User: The target is an HTH-like domain-containing protein from Rhodobacterales.

Target sequence: MTADDLGRILRAEYDKAEQRQKAVAVVCFGIKYAQQLKSQSVAAVSACADIGKWAPQISLGVNLAEHVELKKP

Starting nanobody, numbered sequentially rather than by an antibody scheme: EVQLVESGGGLVQPGGSLTLSCAASGSIYKIHVMAWYRQAPGKKRELVAEITEGGSANYMDSVKGRFTISRDNAKNSVYLQMNSLRAEDTAVYYCAAHVDVEPYTLEKHWGQGTLVTVSS

Predicted structure:
Amino acid sequence: MTADDLGRILRAEYDKAEQRQKAVAVVCFGIKYAQQLKSQSVAAVSACADIGKWAPQISLGVNLAEHVELKKP
Amino acid sequence: EVQLVESGGGLVQPGGSLTLSCAASGSIYKIHVMAWYRQAPGKKRELVAEITEGGSANYMDSVKGRFTISRDNAKNSVYLQMNSLRAEDTAVYYCAAHVDVEPYTLEKHWGQGTLVTVSS
Repeated sequence: MTADDLGRILRAEYDKAEQRQKAVAVVCFGIKYAQQLKSQSVAAVSACADIGKWAPQISLGVNLAEHVELKKP
Repeated sequence: EVQLVESGGGLVQPGGSLTLSCAASGSIYKIHVMAWYRQAPGKKRELVAEITEGGSANYMDSVKGRFTISRDNAKNSVYLQMNSLRAEDTAVYYCAAHVDVEPYTLEKHWGQGTLVTVSS
């Protein structure tokens, strides 16, 4: 799984989210895929997604993954 | 144990049309993105088209207006309608998918490839 692959998924989640939920979607992406993201440059993932400068929010999600879990889908 | 099976490749004259199909099977929780890649002899594999679960599609520039990607989520299938084919479209076409096999267990899977030859 490459940064480009993760960027594609981030872009899909970002585009699907309502305008008021964009930041939430990015943080949730970081929570969801924290294991995959730990071996990647978060900046490169954000750049591949081409949705703006969201690297801090991705990193926040990765860090939160050890402390929280998302509600069941 | 996710498997992608492609079909629809073959020999076609310039200006002709083909439809490629790919079906995903196995233990799948969610398919985020399905895509078609191609690789011509001596060249790098390149993304041709991709489509998200929600139906948003992207295409490489050289195929825009000629190729249409579509997706049937109920059948876990993706299609590539190729029109106005050119000799430069000759390649092995690969289906790819980004899937969750369990919640938040992300995998990337490839099909075996199907050969498309455009020749007069």

None of these binders has been made or assayed; all structures and binding effects are predictions.

What does changing the binder's Val99 to Gly do?

Expert: Val99 lies in CDR3, and its contacts are unknown because the starting design cannot be placed reliably on the target. The mutant underperforms in silico, so the start remains the running best. Its placement is also uncertain, leaving no contacts to explain the result.

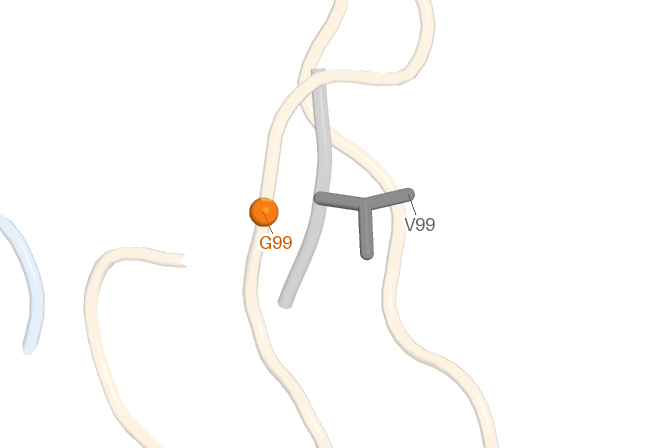
Val99 to Gly, with no target residue near enough to draw; close-ups show the old side chain in gray, the new in orange and target residues in blue. Only one of the repeated predictions is pictured each time, with dashes for its possible hydrogen bonds; some don't hold up in repeat predictions, and the text doesn't count them.

User: What about His98 to Leu?

Expert: This CDR3 histidine likewise has no assignable contacts. The modelled interface improves, and the mutant becomes the running best. A defined binding mode emerges, with Leu98 against the target's helical Asp5 and Ile9. Leucine's nonpolar branch probably suits Ile9 better than a polar ring does.

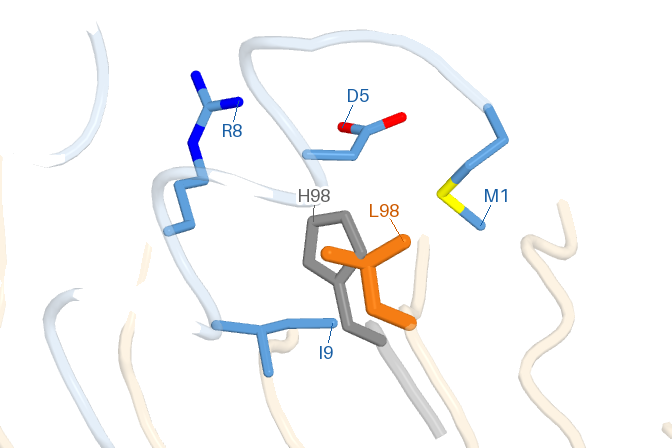
His98 to Leu, with target Met1, Asp5, Arg8 and Ile9.

User: With Leu98 in place, how does Lys30 to Arg fare?

Expert: Lys30, in CDR1, forms a salt bridge with target Glu13 while lying near the positive target Lys16. The substitution is predicted to be harmless but brings no gain, so lysine stays. Arginine keeps both the attraction and the possible repulsion, which may be why little changes.

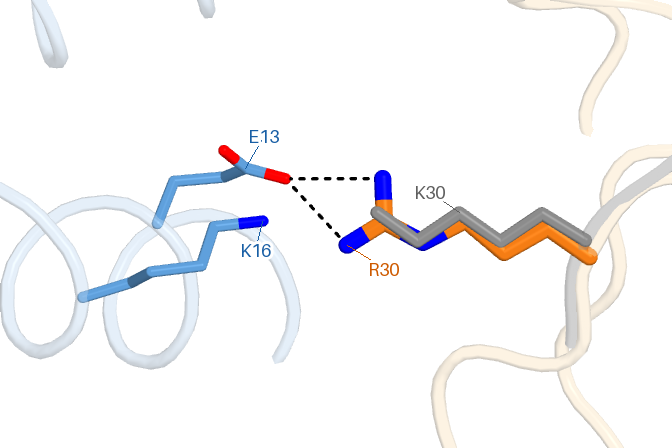
Lys30 to Arg, with target Glu13 and Lys16.

User: And Glu53 to Asp?

Expert: Glu53, in CDR2, only grazes target Lys16. The mutant performs about as well as the running best in silico and is not kept. The shorter aspartate makes a salt bridge with Lys16, but such pairs compete with water, which may limit the benefit.

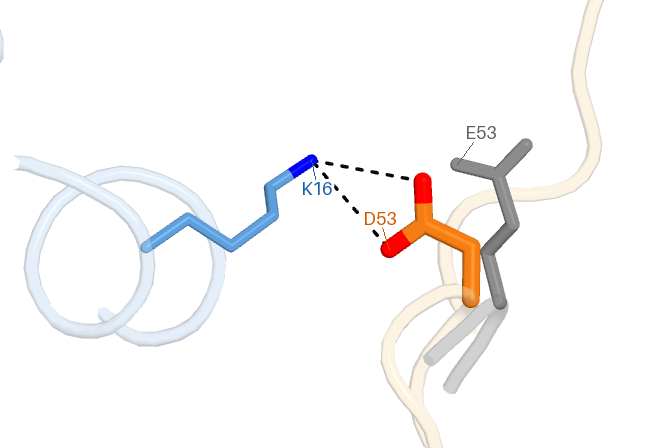
Glu53 to Asp, with target Lys16.

User: What happens with Leu98 to Asp?

Expert: Leu98 rests against target Asp5 and Ile9. This mutant is a poorer predicted binder, so leucine stays. The model can no longer place the nanobody reliably. A carboxylate is probably repelled by Asp5 and offers little to the hydrophobic Ile9.

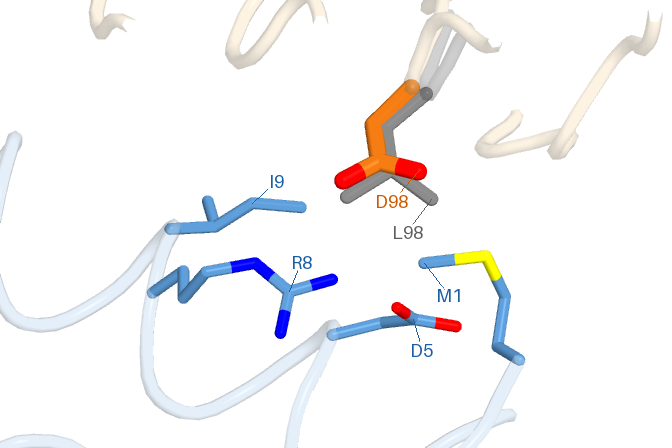
Leu98 to Asp, with target Met1, Asp5, Arg8 and Ile9.

User: How about Tyr29 to Gly?

Expert: Tyr29, in CDR1, leans on Pro73 in a target loop. The substitution is predicted to be harmful and is dropped. Gly29 makes no lasting contact with the target. Aromatic rings pair well with proline, so lost packing is a plausible cause, though glycine could also loosen CDR1.

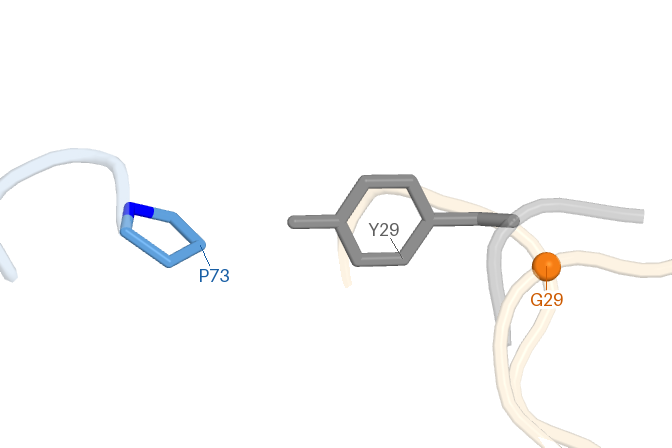
Tyr29 to Gly, with target Pro73.

User: What if Tyr29 to Arg comes with Glu53 to Asp?

Expert: Tyr29 lies against target Pro73, and Glu53 just reaches target Lys16. Predicted binding is essentially unchanged, and neither substitution is carried forward. Arg29 only brushes Pro73, Asp53 forms a salt bridge with Lys16, and the binder's Tyr104 gains contact with target Tyr33. These gains may offset reduced packing at position 29, or a long side chain may simply be enough there.

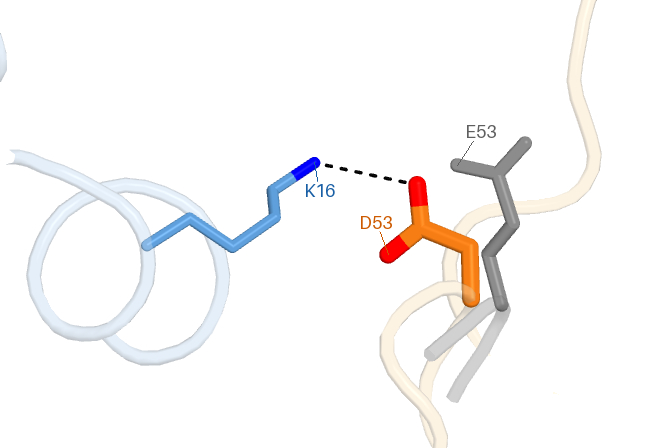
Glu53 to Asp in the double mutant, with target Lys16.

User: What about His32 to Asp together with Glu102 to Gly?

Expert: His32, in CDR1, touches target Ile9 and hydrogen-bonds to target Tyr33, while Glu102, in CDR3, has no consistent partner. The modelled interface deteriorates sharply, and the pair is discarded. No dependable binding mode remains. Aspartate may forfeit the ring's contacts and bring negative charge near target Glu13, while glycine may make CDR3 floppier; their effects cannot be separated.

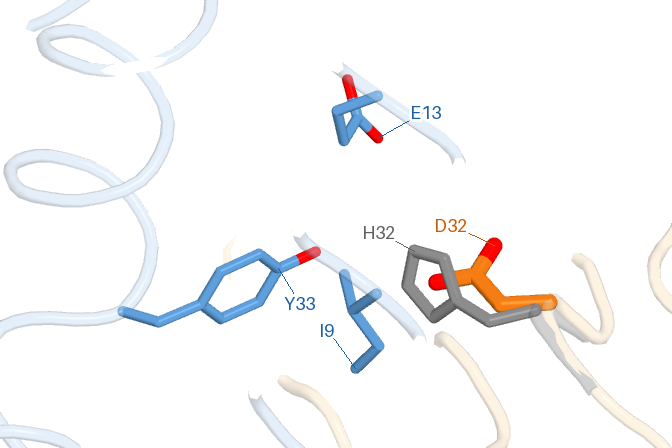
His32 to Asp, overlaid on the earlier design's pose, with target Ile9, Glu13 and Tyr33.

User: And Leu98 to Gly?

Expert: Leucine here covers target Asp5 and Ile9. By the model, the mutant is far less likely to bind, so the running best stands. The nanobody's position becomes uncertain. Since glycine adds no charge, the likely cause is the missing nonpolar bulk, perhaps along with a more flexible backbone.

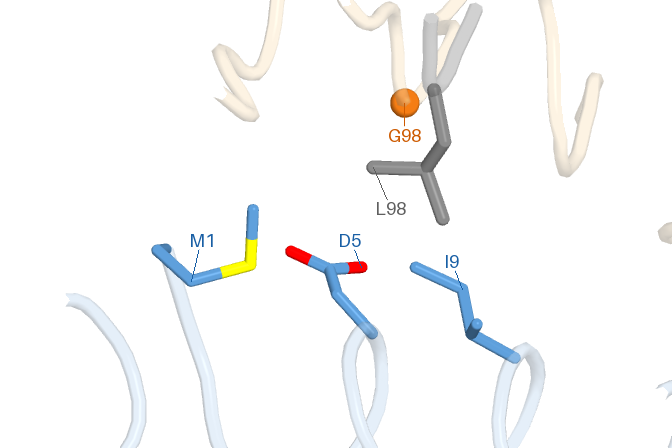
Leu98 to Gly, with target Met1, Asp5 and Ile9.

User: How does His32 to Asp do alongside Glu53 to Ser?

Expert: His32 engages target Ile9 and Tyr33, and Glu53 skims target Lys16. The mutant underperforms in silico and is set aside. It has no trustworthy placement from which to read contacts. Both mutants carrying Asp32 lose ground, which suggests that the histidine matters, although each includes a second substitution.

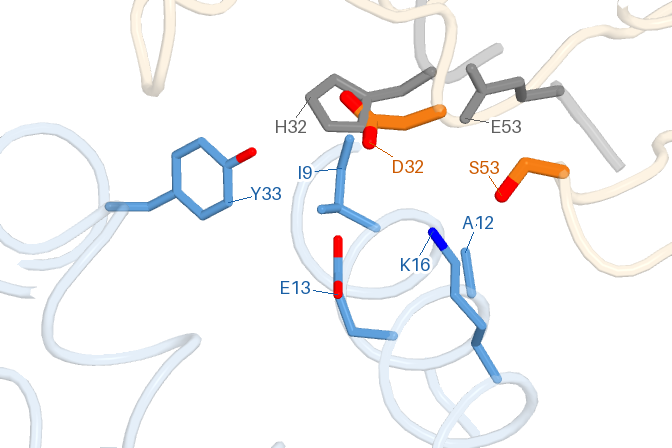
His32 to Asp and Glu53 to Ser, with target Ile9, Ala12, Glu13, Lys16 and Tyr33.

User: What do Leu98 to Thr and Lys108 to Arg do together?

Expert: Leu98 contacts target Asp5 and Ile9, and Lys108, also in CDR3, lies along that aspartate and forms a salt bridge with it. The pair is predicted to be very harmful and is not kept. The model finds no convincing arrangement for the complex. Threonine is smaller and more polar than leucine, while arginine keeps the charge but alters the shape, so either could disturb the fit.

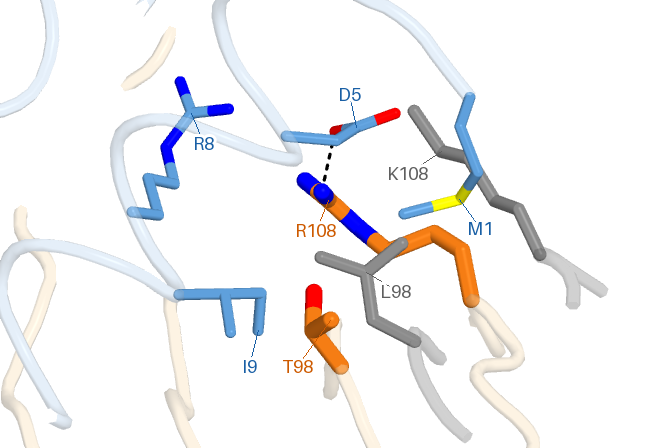
Leu98 to Thr and Lys108 to Arg, with target Met1, Asp5, Arg8 and Ile9.

User: What about Leu106 to Lys?

Expert: Leu106, in CDR3, nestles among target Met1, Ile9 and Tyr33. The mutant is a much poorer predicted binder, so leucine is retained. With lysine, the nanobody has no settled position. Burying a charge among those largely hydrophobic side chains is probably too costly.

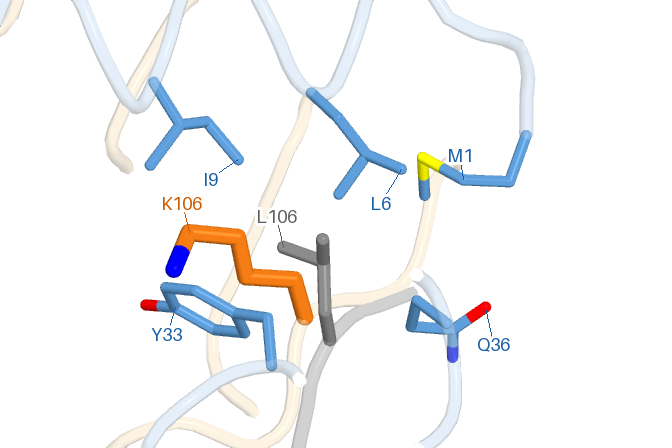
Leu106 to Lys, overlaid on the earlier design's pose, with target Met1, Leu6, Ile9, Tyr33 and Gln36.

User: And Val33 to Ile with Glu53 to Asp?

Expert: The binder's Val33, in CDR1, scarcely reaches target Arg8, and Glu53 has a similarly light touch on target Lys16. This mutant outperforms the running best in silico and replaces it, carrying both substitutions forward.

Ile33 sits against target Arg8 and Ile9, and Asp53 forms a salt bridge with Lys16. The binder's framework Tyr37 gains a hydrogen bond to Arg8, though its Lys108 now lies near that arginine's like charge. Because Asp53 alone makes little difference, isoleucine's extra carbon probably helps by filling space against the helix, possibly in concert with the salt bridge.

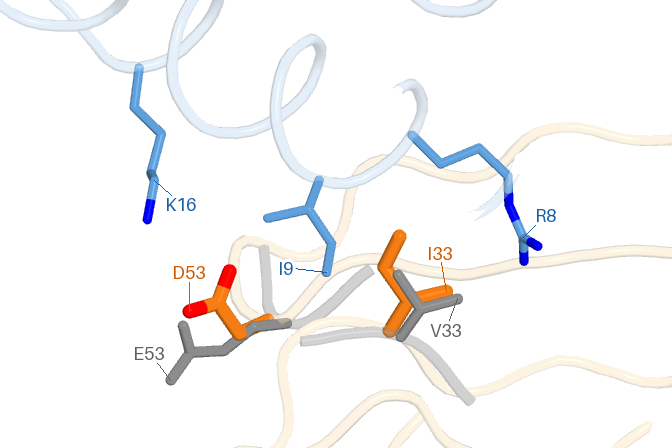
Val33 to Ile and Glu53 to Asp, with target Arg8, Ile9 and Lys16.

User: From there, what does Gly54 to Asp do?

Expert: Gly54, in CDR2, has no persistent contact with the target. The modelled interface is neither better nor worse overall, so the running best keeps glycine. Asp54 rests against target Lys16 without a salt bridge, and that touch apparently adds little.

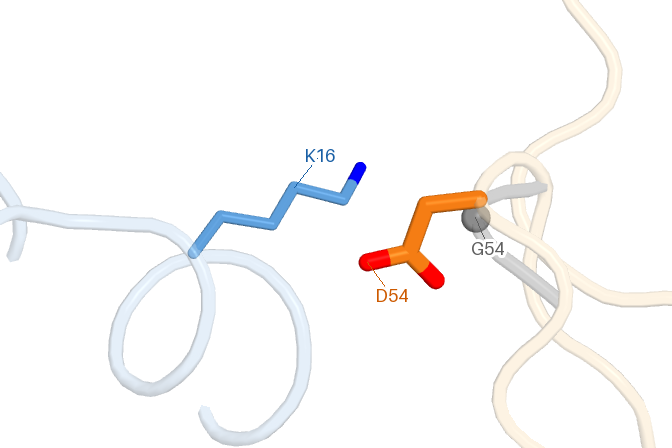
Gly54 to Asp, with target Lys16.

User: How about Leu98 to Asn with Asp100 to Val?

Expert: Leu98 now touches target Met1 as well as Asp5 and Ile9, and Asp100, in CDR3, hydrogen-bonds to target Tyr33. The mutant underperforms badly in silico and is dropped. Its contacts cannot be assigned with confidence. Asparagine puts a polar amide by a hydrophobic patch, and valine's side chain cannot hydrogen-bond, so both may contribute.

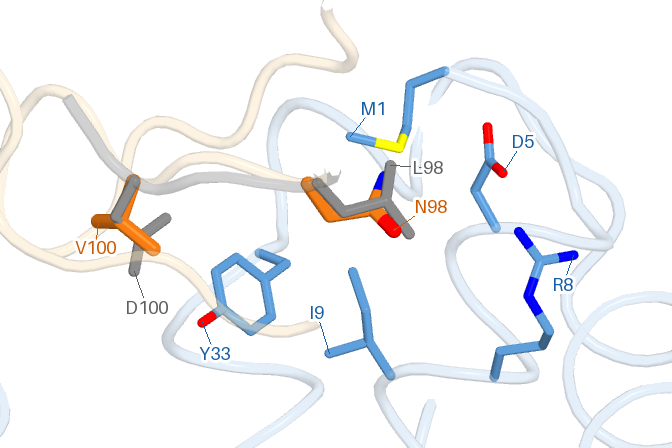
Leu98 to Asn and Asp100 to Val, with target Met1, Asp5, Arg8, Ile9 and Tyr33.

User: And Leu98 to Gly with Tyr104 to Asn?

Expert: Leu98 meets target Met1, Asp5 and Ile9, while Tyr104, in CDR3, lies against target Lys32 and Leu70. Binding is much less likely, by the model, and neither substitution is kept. No clear binding mode survives. Gly98 alone is very harmful in an earlier design's prediction and could account for this, so the cost of losing the tyrosine is unknown.

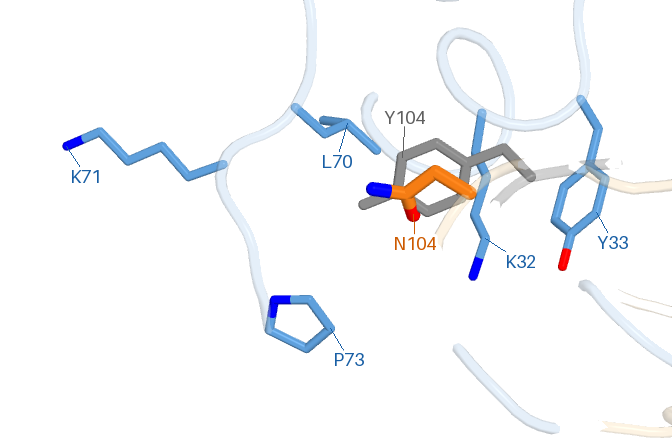
Tyr104 to Asn, with target Lys32, Tyr33, Leu70, Lys71 and Pro73.

User: What happens with Lys108 to Phe?

Expert: Lys108 lies against target Asp5 and pairs with its charge, but is also close to the positive target Arg8. The modelled interface deteriorates greatly, so lysine stays. The mutant cannot be positioned reliably. The salt bridge seems to be worth more than any relief from repulsion, and a rigid ring may also fit poorly.

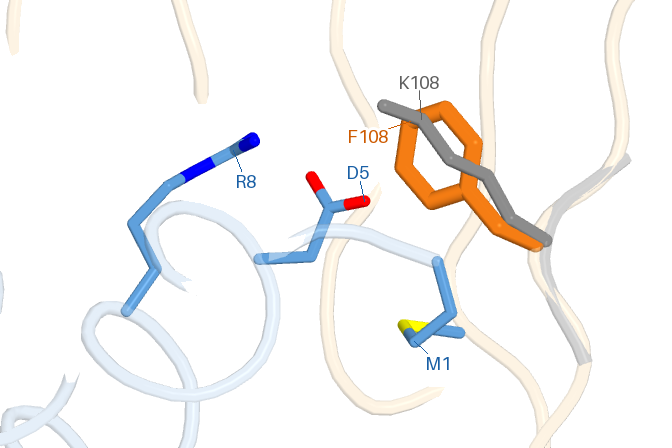
Lys108 to Phe, overlaid on the earlier design's pose, with target Met1, Asp5 and Arg8.

User: What about Gly54 to Asp with Ser56 to Arg?

Expert: Neither CDR2 residue holds a stable contact with the target. The pair is predicted to be helpful, and this mutant becomes the running best. Asp54 touches target Lys16, while Arg56 lies along target Asp15 and hydrogen-bonds to its backbone. Since Asp54 alone changes little, arginine's long reach probably supplies the gain, though it may depend on having Asp54 nearby.

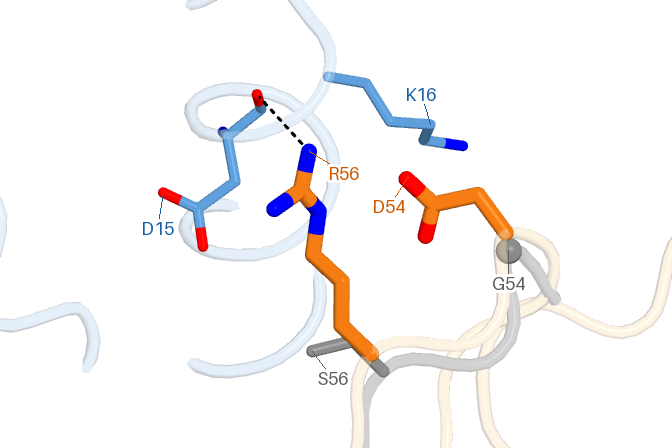
Gly54 to Asp and Ser56 to Arg, with target Asp15 and Lys16.

User: Which design comes out best overall?

Expert: It is the one combining Val33 to Ile, Glu53 to Asp, Gly54 to Asp, Ser56 to Arg and His98 to Leu. It is a far better predicted binder than the start, although confidence in its modelled interface is only moderate.

Final sequence: EVQLVESGGGLVQPGGSLTLSCAASGSIYKIHIMAWYRQAPGKKRELVAEITDDGRANYMDSVKGRFTISRDNAKNSVYLQMNSLRAEDTAVYYCAALVDVEPYTLEKHWGQGTLVTVSS

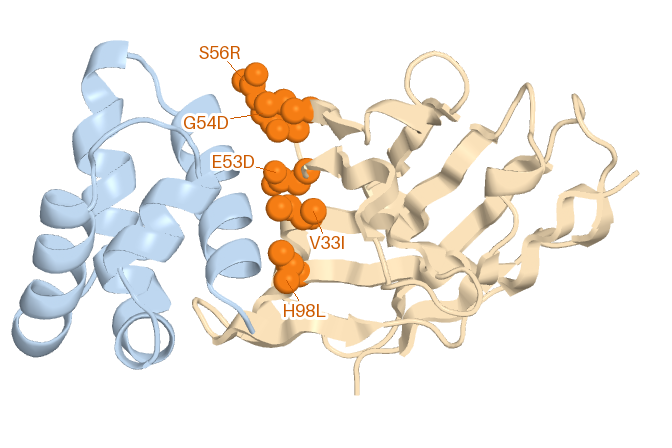
The whole final complex, with the target in pale blue, the binder in pale orange and side chains that differ from the start as orange spheres.

User: What does this target want from a binder?

Expert: The predictions favor nonpolar cover for the patch around target Met1, Ile9 and Tyr33, supplied by the binder's Leu98, Leu106 and Ile33. Evidence is most direct for the two leucines, each of which is varied alone. The binder's His32 and Asp100 hydrogen-bond to target Tyr33, and its Tyr104 spans target Lys32, Tyr33 and Leu70, but no mutant isolates their worth.

Around that patch, the model favors complementary charges, especially binder Lys108 against target Asp5. Lysine or arginine at binder position 30 pairs with target Glu13, and binder Glu50 and Tyr37, neither of them varied, engage target Arg8. In CDR2, aspartates at 53 and 54 face target Lys16 but add little singly; the predicted gains come when they accompany Ile33 and Arg56, respectively.

On the binder, the predictions argue against glycine or polar side chains at 98, a positive charge at 106, phenylalanine at 108, glycine at 29 or 99, and probably aspartate at 32.